# Substitutions in a nanobody modelled against a Brevibacillus RNase H domain

The target was an RNase H type-1 domain-containing protein from Brevibacillus, and the sequence used may represent just one domain of it. The starting binder was a nanobody (VHH) of 126 residues. Nothing here was measured: all structures and binding effects are computational predictions.

Target sequence: MYRAYIDGASQSINNRSTLAFSITDLENNPEYQFYELLDKKRNCTEIEMLAFSRLMDWLLENEVNKIVVYTESNYVFTNWRMNKAYSLNKNKFSRFIVRLIGNSNKEKVVNLAFA

Starting nanobody: QVQLVESGGGLVQAGGSLRLSCAASGRTSGLNQMGWFRQAQGKEREFVATINWIGGNTYYTNSVKGRFTISRDDATNTVYLQMNSLKPEDTAIYYCAAARYFSIRRSQEPSNYKYWGQGTQVTVSS

In silico complex, binder last:
Amino acid sequence: MYRAYIDGASQSINNRSTLAFSITDLENNPEYQFYELLDKKRNCTEIEMLAFSRLMDWLLENEVNKIVVYTESNYVFTNWRMNKAYSLNKNKFSRFIVRLIGNSNKEKVVNLAFA
Amino acid sequence: QVQLVESGGGLVQAGGSLRLSCAASGRTSGLNQMGWFRQAQGKEREFVATINWIGGNTYYTNSVKGRFTISRDDATNTVYLQMNSLKPEDTAIYYCAAARYFSIRRSQEPSNYKYWGQGTQVTVSS
Repeated sequence: MYRAYIDGASQSINNRSTLAFSITDLENNPEYQFYELLDKKRNCTEIEMLAFSRLMDWLLENEVNKIVVYTESNYVFTNWRMNKAYSLNKNKFSRFIVRLIGNSNKEKVVNLAFA
Repeated sequence: QVQLVESGGGLVQAGGSLRLSCAASGRTSGLNQMGWFRQAQGKEREFVATINWIGGNTYYTNSVKGRFTISRDDATNTVYLQMNSLKPEDTAIYYCAAARYFSIRRSQEPSNYKYWGQGTQVTVSS
């Protein structure tokens, strides 16, 4: 079973937004990382939900059926069930939990995953 | 869809150097791992070197450490393999490979890599 940490960082590089997620085991040992530089600058809530969509792609490709997703995004926490990839594929998951976290907890875990 | 094109292979004497290049084109957004594998005649494909996009961390098979250097150019979506102090046992077809996700524990496994080039021959004469 994995833990996922989504980061819809709005940091722009040459007027292009970025997004990321990381995957750990239950002991927070790093397993996977994903980063994407988008083709343009996008608003924060768009990036946050797009990061969730990219995580959904990874979950489906790897046939992961149990996941806990951590996000600091109130937008994702409130709206994640309406995500198209989730709603079309929700029957493939036996456990799907989304938790809202503060910046310090997210930053600590993400830094360990990238170290 | 991502296309990988290798260049820079050839014939070189032992002790010599070559620089391989791998240019990625197509939908290159979200490629997080690029690396090199090689296959000598009659042997299985083996890991050589890989670089992750996040942080630029590099990993090498033991037999090439200190001799080979993997690097990248973000502007051109190109990955390089600088091969120094070449030995006859380095003779192989070198394949560029790319993956959408960086796998911390499986970055050396071919199954982690979705996209592959057609390969470039490196021949090291004694």

Residues are numbered sequentially along each chain, without an antibody numbering scheme. The nanobody sat along the target strand running from Glu31 to Leu37. In its CDR1 loop, Ser29 hydrogen-bonded to the target's Glu36 and Leu37, Asn32 lay against the target's Phe34 and Tyr35, and Arg27 came near the target's like-charged Arg54. In CDR2, Trp53 and Ile54 both met the target's Tyr35.

CDR3 followed the strand, with Phe102 and Ile104 making backbone hydrogen bonds to the target's Gln33 and Glu31. Its Tyr101 rested against the target's Phe21, Phe34 and Trp58.

Each design was built from, and compared with, the baseline, meaning the best design up to that point. Substitutions always refer to the binder.

## Design 1: lysine in place of Ser29, methionine in place of Phe102

Ser29 lay against the target's Glu36 and hydrogen-bonded to it and to the backbone of Leu37. Phe102 rested on the target's Gln33 and paired with its backbone. With lysine and methionine at these positions, predicted binding fell sharply.

The variant could not be placed reliably on the target, so there were no new contacts to interpret. Either substitution, or both, could have been responsible. The starting design remained the baseline.

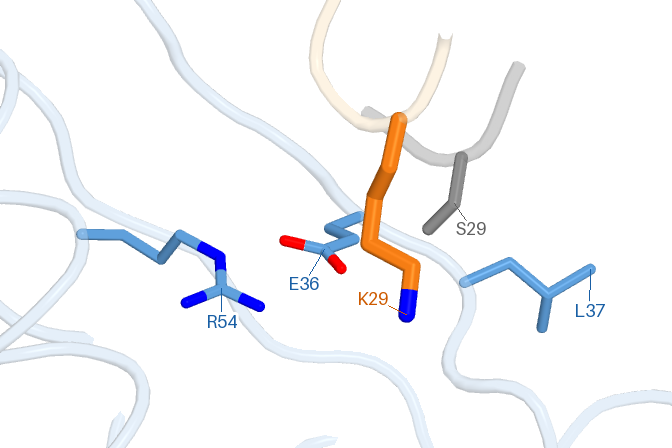
Lysine in place of binder Ser29 near target Glu36, Leu37 and Arg54, with the old side chain gray, the new one orange and the target's residues blue. Throughout, dashed lines are the polar contacts of just the one model drawn; only those that persist from model to model count as bonds in the text.

## Design 2: serine in place of Gly30

Gly30, in CDR1, only grazed the target's Phe34, Tyr35 and Glu36. The computed call for serine here was far worse, and it was dropped.

The serine settled against the target's Phe34. Binder Arg100 left that ring and formed a salt bridge with the target's Glu61, while binder Ser29 lost its close fit against Glu36. Glycine allows backbone shapes and close approaches that other residues resist, so even a small side chain may have disturbed the loop.

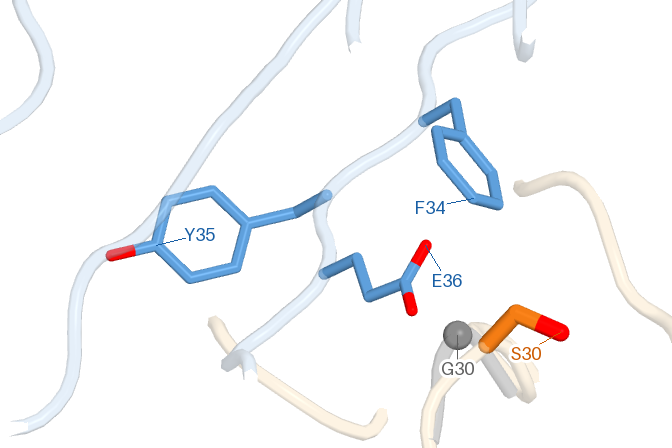
Serine in place of binder Gly30, with target Phe34, Tyr35 and Glu36.

## Design 3: valine in place of Ser29

This design changed only Ser29, the hydrogen-bonding partner of the target's Glu36 and Leu37. Against this target, valine was predicted to be a large impairment, and the baseline stood.

Valine still touched Glu36 but made neither hydrogen bond. Binder Arg105 gained a hydrogen bond to the target's Pro30 backbone, while binder Ile54 and Arg100 slipped off the target's Gln33 and Phe34. A branched, nonpolar side chain probably suited this polar spot less well than a small hydroxyl.

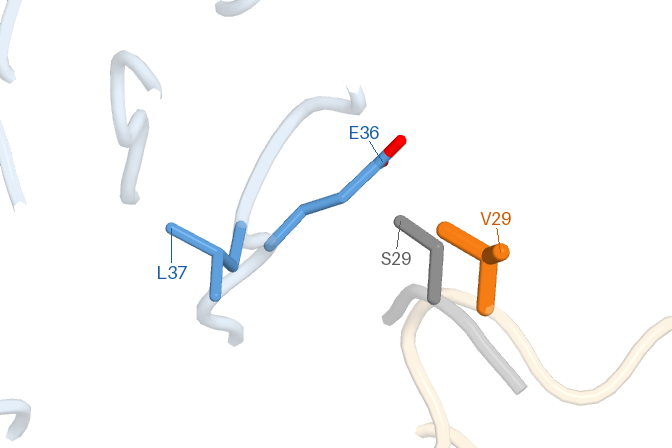
Valine in place of binder Ser29, with target Glu36 and Leu37.

## Design 4: proline in place of Ile54, tyrosine in place of Phe102

Ile54, in CDR2, touched the target's Gln33, Phe34, Tyr35 and Phe114, while Phe102, in CDR3, lay along Gln33. In summary, the pair was a predicted improvement, and this design became the baseline.

Proline kept only the contact with Tyr35, and tyrosine engaged Gln33 just as phenylalanine had. Binder Arg105 no longer lay against the target's Glu31, though their salt bridge remained. These contacts did not explain the gain. Proline might have steadied CDR2 by restricting its backbone, but this design alone could not separate the substitutions.

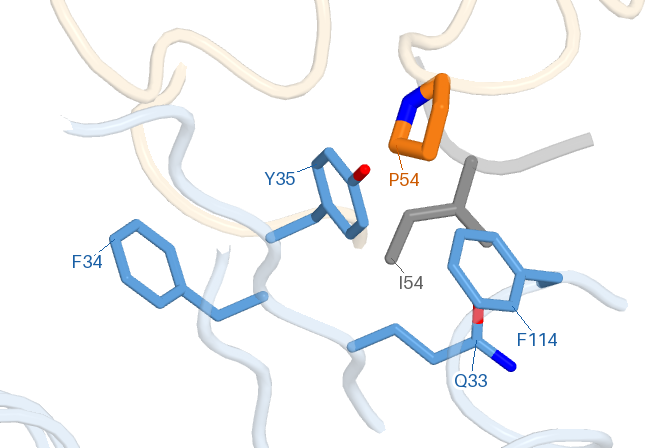
Proline in place of binder Ile54, with target Gln33, Phe34, Tyr35 and Phe114.

## Design 5: lysine in place of Tyr102, arginine in place of Ile104

Tyr102 lay along the target's Gln33. Ile104 covered the target from Pro30 to Gln33 and made a backbone hydrogen bond with Glu31. When both became positively charged residues, predicted binding went down, and neither was kept.

Lysine preserved the Gln33 contacts and also reached the target's Tyr35 and Phe114. Arginine lost all of isoleucine's contacts and merely brushed the target's Ala115. Binder Ser103 picked up a hydrogen bond to the Glu31 backbone, and binder Arg106 leaned on the target's Tyr32. Losing the hydrophobic anchor at position 104 was a plausible cause, although it was not tested alone.

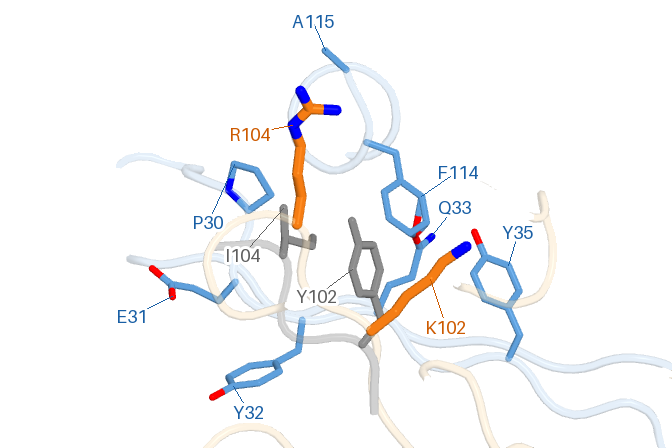
Lysine in place of binder Tyr102 and arginine in place of Ile104, with target Pro30 through Gln33, Tyr35, Phe114 and Ala115.

## Design 6: aspartate in place of Ser29, tyrosine in place of Arg105

In the baseline, Ser29 hydrogen-bonded to the target's Glu36, and Arg105 formed a salt bridge with its Glu31. The computed call on this pair was far worse, so it was set aside.

Aspartate exchanged the Glu36 bond for a salt bridge with the target's Arg16. Tyrosine rested on Glu31 without a charge to pair with it, and binder Ile104 lost touch with the target's Tyr32. Placing an acid near Glu36 and removing a base from Glu31 could each have been costly.

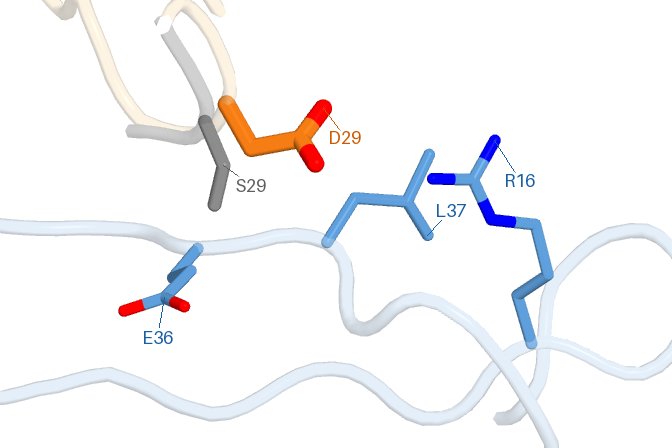
Aspartate in place of binder Ser29, with target Arg16, Glu36 and Leu37.

## Design 7: asparagine in place of Ser103

Ser103, in CDR3, sat against the target's Tyr32. On this target, asparagine was a probable wash for predicted binding, and serine stayed.

Asparagine kept the contact and added a hydrogen bond to Tyr32. A polar group gives up bonds to water when it enters an interface, which may be why the new bond brought no clear benefit.

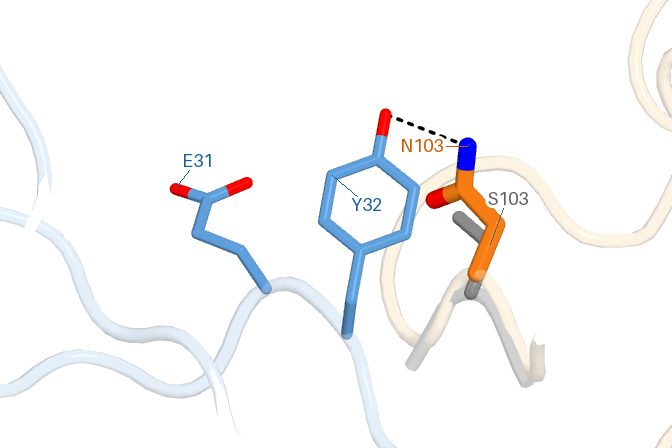
Asparagine in place of binder Ser103, with target Glu31 and Tyr32.

## Design 8: glutamate in place of Asn112

Asn112, late in CDR3, had no consistent contact with the target. Glutamate there amounted to a predicted improvement, and it joined Pro54 and Tyr102 in the baseline.

The glutamate lay against the target's Tyr32 and hydrogen-bonded to it, while binder Arg100 eased away from the target's Phe34. Glutamate is longer than asparagine, and its carboxylate is a good acceptor for a tyrosine hydroxyl. That reach and chemistry probably brought an idle position into the interface.

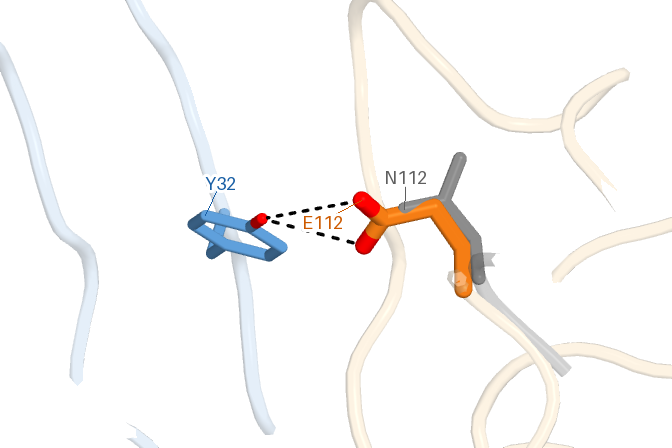
Glutamate in place of binder Asn112, with target Tyr32.

## Design 9: serine in place of Arg27, arginine in place of Glu112

Arg27 sat near the target's Arg54, and Glu112 lay against and bonded to the target's Tyr32. With both substitutions applied, binding was predicted to go down, and the baseline held.

Ser27 made no lasting contact. Arg112 still hydrogen-bonded to Tyr32 but no longer fitted against it. Hydrogen bonds from binder Ser29 to the target's Glu36 and from binder Arg105 to the target's Pro30 backbone also disappeared. The poorer fit at Tyr32 may have mattered, though a contribution from Ser27 could not be excluded.

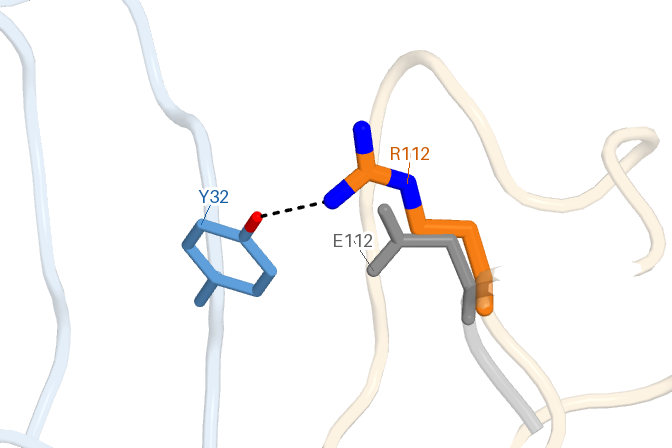
Arginine in place of binder Glu112, with target Tyr32.

## Design 10: lysine in place of Arg100, asparagine in place of Ser103

Arg100 now only skimmed the target's Phe34, and Ser103 sat against its Tyr32. The computed call for lysine and asparagine together was worse, and neither was carried forward.

Lysine formed a salt bridge with the target's Glu61, which binder Tyr101 also touched and hydrogen-bonded to. Asparagine again bonded to Tyr32. However, binder Glu112 lost its hold on Tyr32, and binder Arg105 lost its bond to the target's Pro30. Asparagine had been neutral before Glu112 was present, so the lysine, competition for Tyr32, or both might explain the decline.

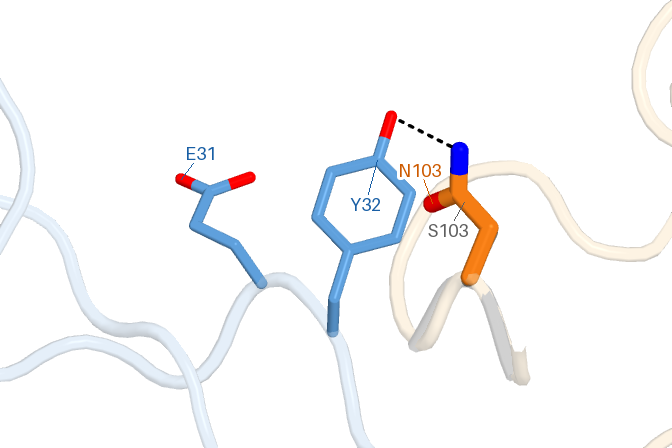
Asparagine in place of binder Ser103, with target Glu31 and Tyr32.

## Design 11: serine in place of Arg100

Here Arg100, with its faint contact to the target's Phe34, was changed alone. Serine was a probable impairment to predicted binding, so arginine stayed.

Serine hardly touched Phe34 either, but binder Glu112 no longer nestled against the target's Tyr32. Since that fit was also lost in the lysine design, Arg100 may have helped indirectly, by holding CDR3 in a shape that presented Glu112.

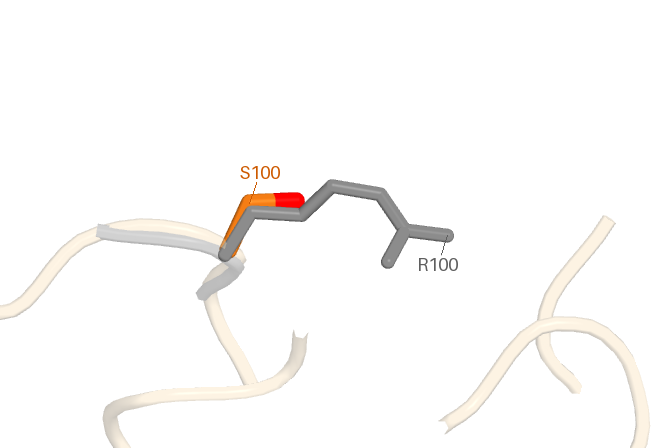
Serine in place of binder Arg100, with no target residue close enough to be drawn.

## Design 12: tryptophan in place of Ser103

Ser103 lay against the target's Tyr32, between the CDR3 residues that paired with the target's backbone. The summary for tryptophan was a large predicted setback, and it was discarded.

No trustworthy bound arrangement emerged. Given that serine and asparagine had both been accommodated, the bulky indole was probably too large for this position.

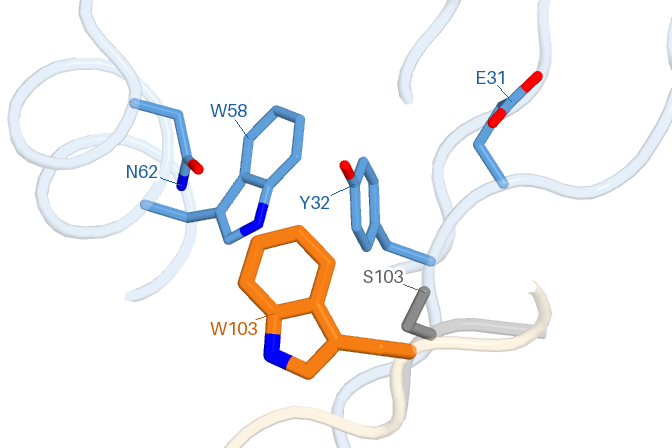
Tryptophan in place of binder Ser103, with target Glu31, Tyr32, Trp58 and Asn62.

## Design 13: threonine in place of Arg27

Arg27, in CDR1, placed a positive charge near the target's Arg54. When threonine replaced it, predicted binding stayed about flat, and the baseline was unchanged.

Threonine made no persistent contact. Binder Ser29 traded its hydrogen bond to the target's Glu36 for a backbone bond with Leu37, and binder Arg100 returned to the target's Phe34. The charge repulsion apparently cost little, and the Glu36 bond seemed replaceable. The result also made Arg112 the likelier cause of the decline in design 9.

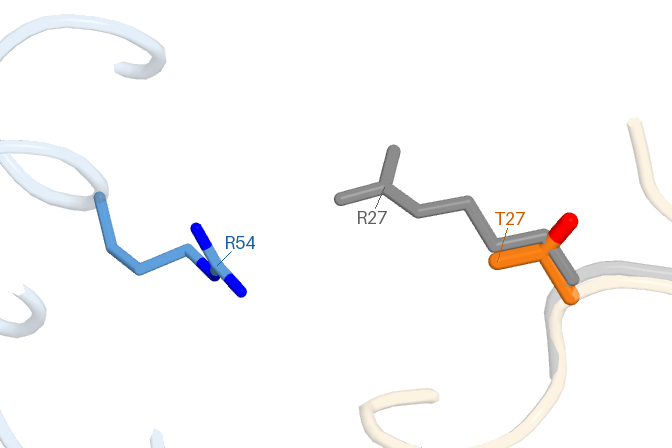
Threonine in place of binder Arg27, with target Arg54.

## Design 14: lysine in place of Tyr101

Tyr101, in CDR3, rested against the target's Phe21, Phe34 and Trp58. For lysine, the computed call was far worse, and tyrosine was retained.

The variant had no dependable placement on the target. Those target residues formed an aromatic patch spanning strands and a helix, and a flexible, charged side chain was probably a poor replacement for the ring that covered it.

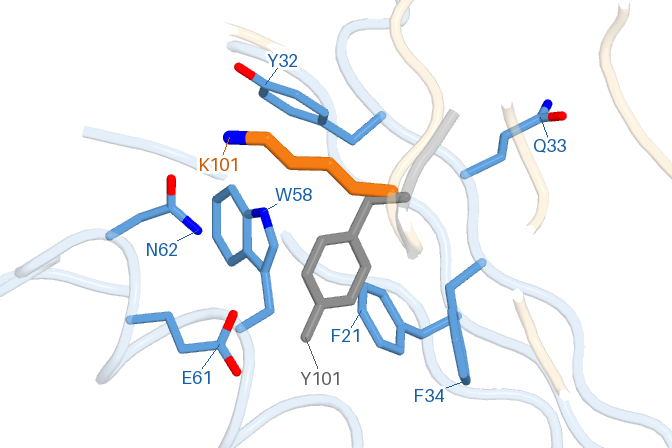
Lysine in place of binder Tyr101, with the variant laid onto the earlier design's pose near target Phe21, Tyr32, Gln33, Phe34, Trp58, Glu61 and Asn62.

## Design 15: phenylalanine in place of Tyr102

This substitution restored the starting residue where Tyr102 lay along the target's Gln33 and paired with its backbone. The prediction was a probable wash, and tyrosine stayed in the baseline.

Phenylalanine made the same contacts, while binder Trp53 and Arg100 gained contact with the target's Leu37 and Phe34, respectively. The tyrosine hydroxyl therefore seemed dispensable. This pointed to Pro54 as the likelier source of the gain in design 4, although Glu112 had been added since.

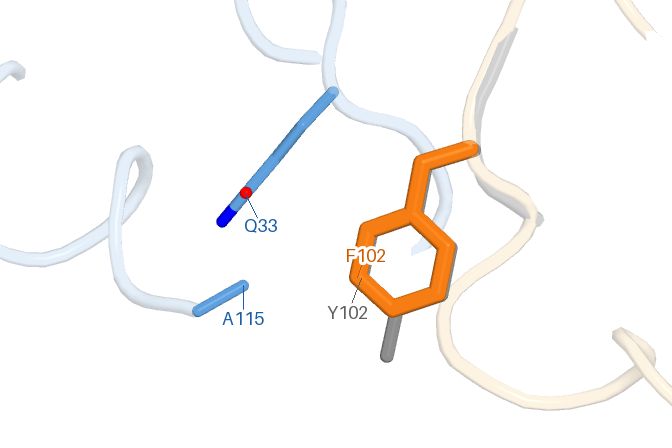
Phenylalanine in place of binder Tyr102, with target Gln33 and Ala115.

## The best design

The best overall was design 8, with proline in place of Ile54, tyrosine in place of Phe102 and glutamate in place of Asn112. It was predicted to bind far better than the starting nanobody, and its interface was modelled with confidence.

Final nanobody: QVQLVESGGGLVQAGGSLRLSCAASGRTSGLNQMGWFRQAQGKEREFVATINWPGGNTYYTNSVKGRFTISRDDATNTVYLQMNSLKPEDTAIYYCAAARYYSIRRSQEPSEYKYWGQGTQVTVSS

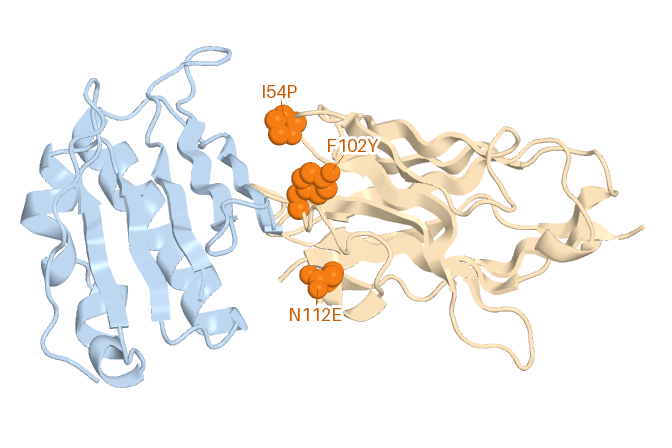
The whole final complex, with the target pale blue, the binder pale orange and the side chains that differ from the start as orange spheres.

## What this target wants from a binder

The predictions favored a CDR3 paired with the target's backbone at Glu31 and Gln33. Along that loop, they favored an aromatic residue at binder position 101 to cover the target's Phe21, Phe34 and Trp58, either tyrosine or phenylalanine at 102, and a small or modest polar residue at 103. Hydrophobic Ile104 and basic Arg105 appeared worth keeping, though neither was changed alone. Glutamate at 112 suited the target's Tyr32, perhaps with support from binder Arg100.

Toward the other end of the strand, the predictions favored small residues in CDR1, namely Ser29 and Gly30, and probably proline at 54 in CDR2. Binder Asn32 and Trp53 met the target's Tyr35 but were never varied, while position 27 tolerated threonine.

The predictions argued against lysine at 101, a bulky ring at 103, a side chain at 30, and replacing Ser29 or Arg100. They also cautioned against trusting a new salt bridge by itself, since those formed with the target's Arg16 and Glu61 all came in designs with weaker predicted binding.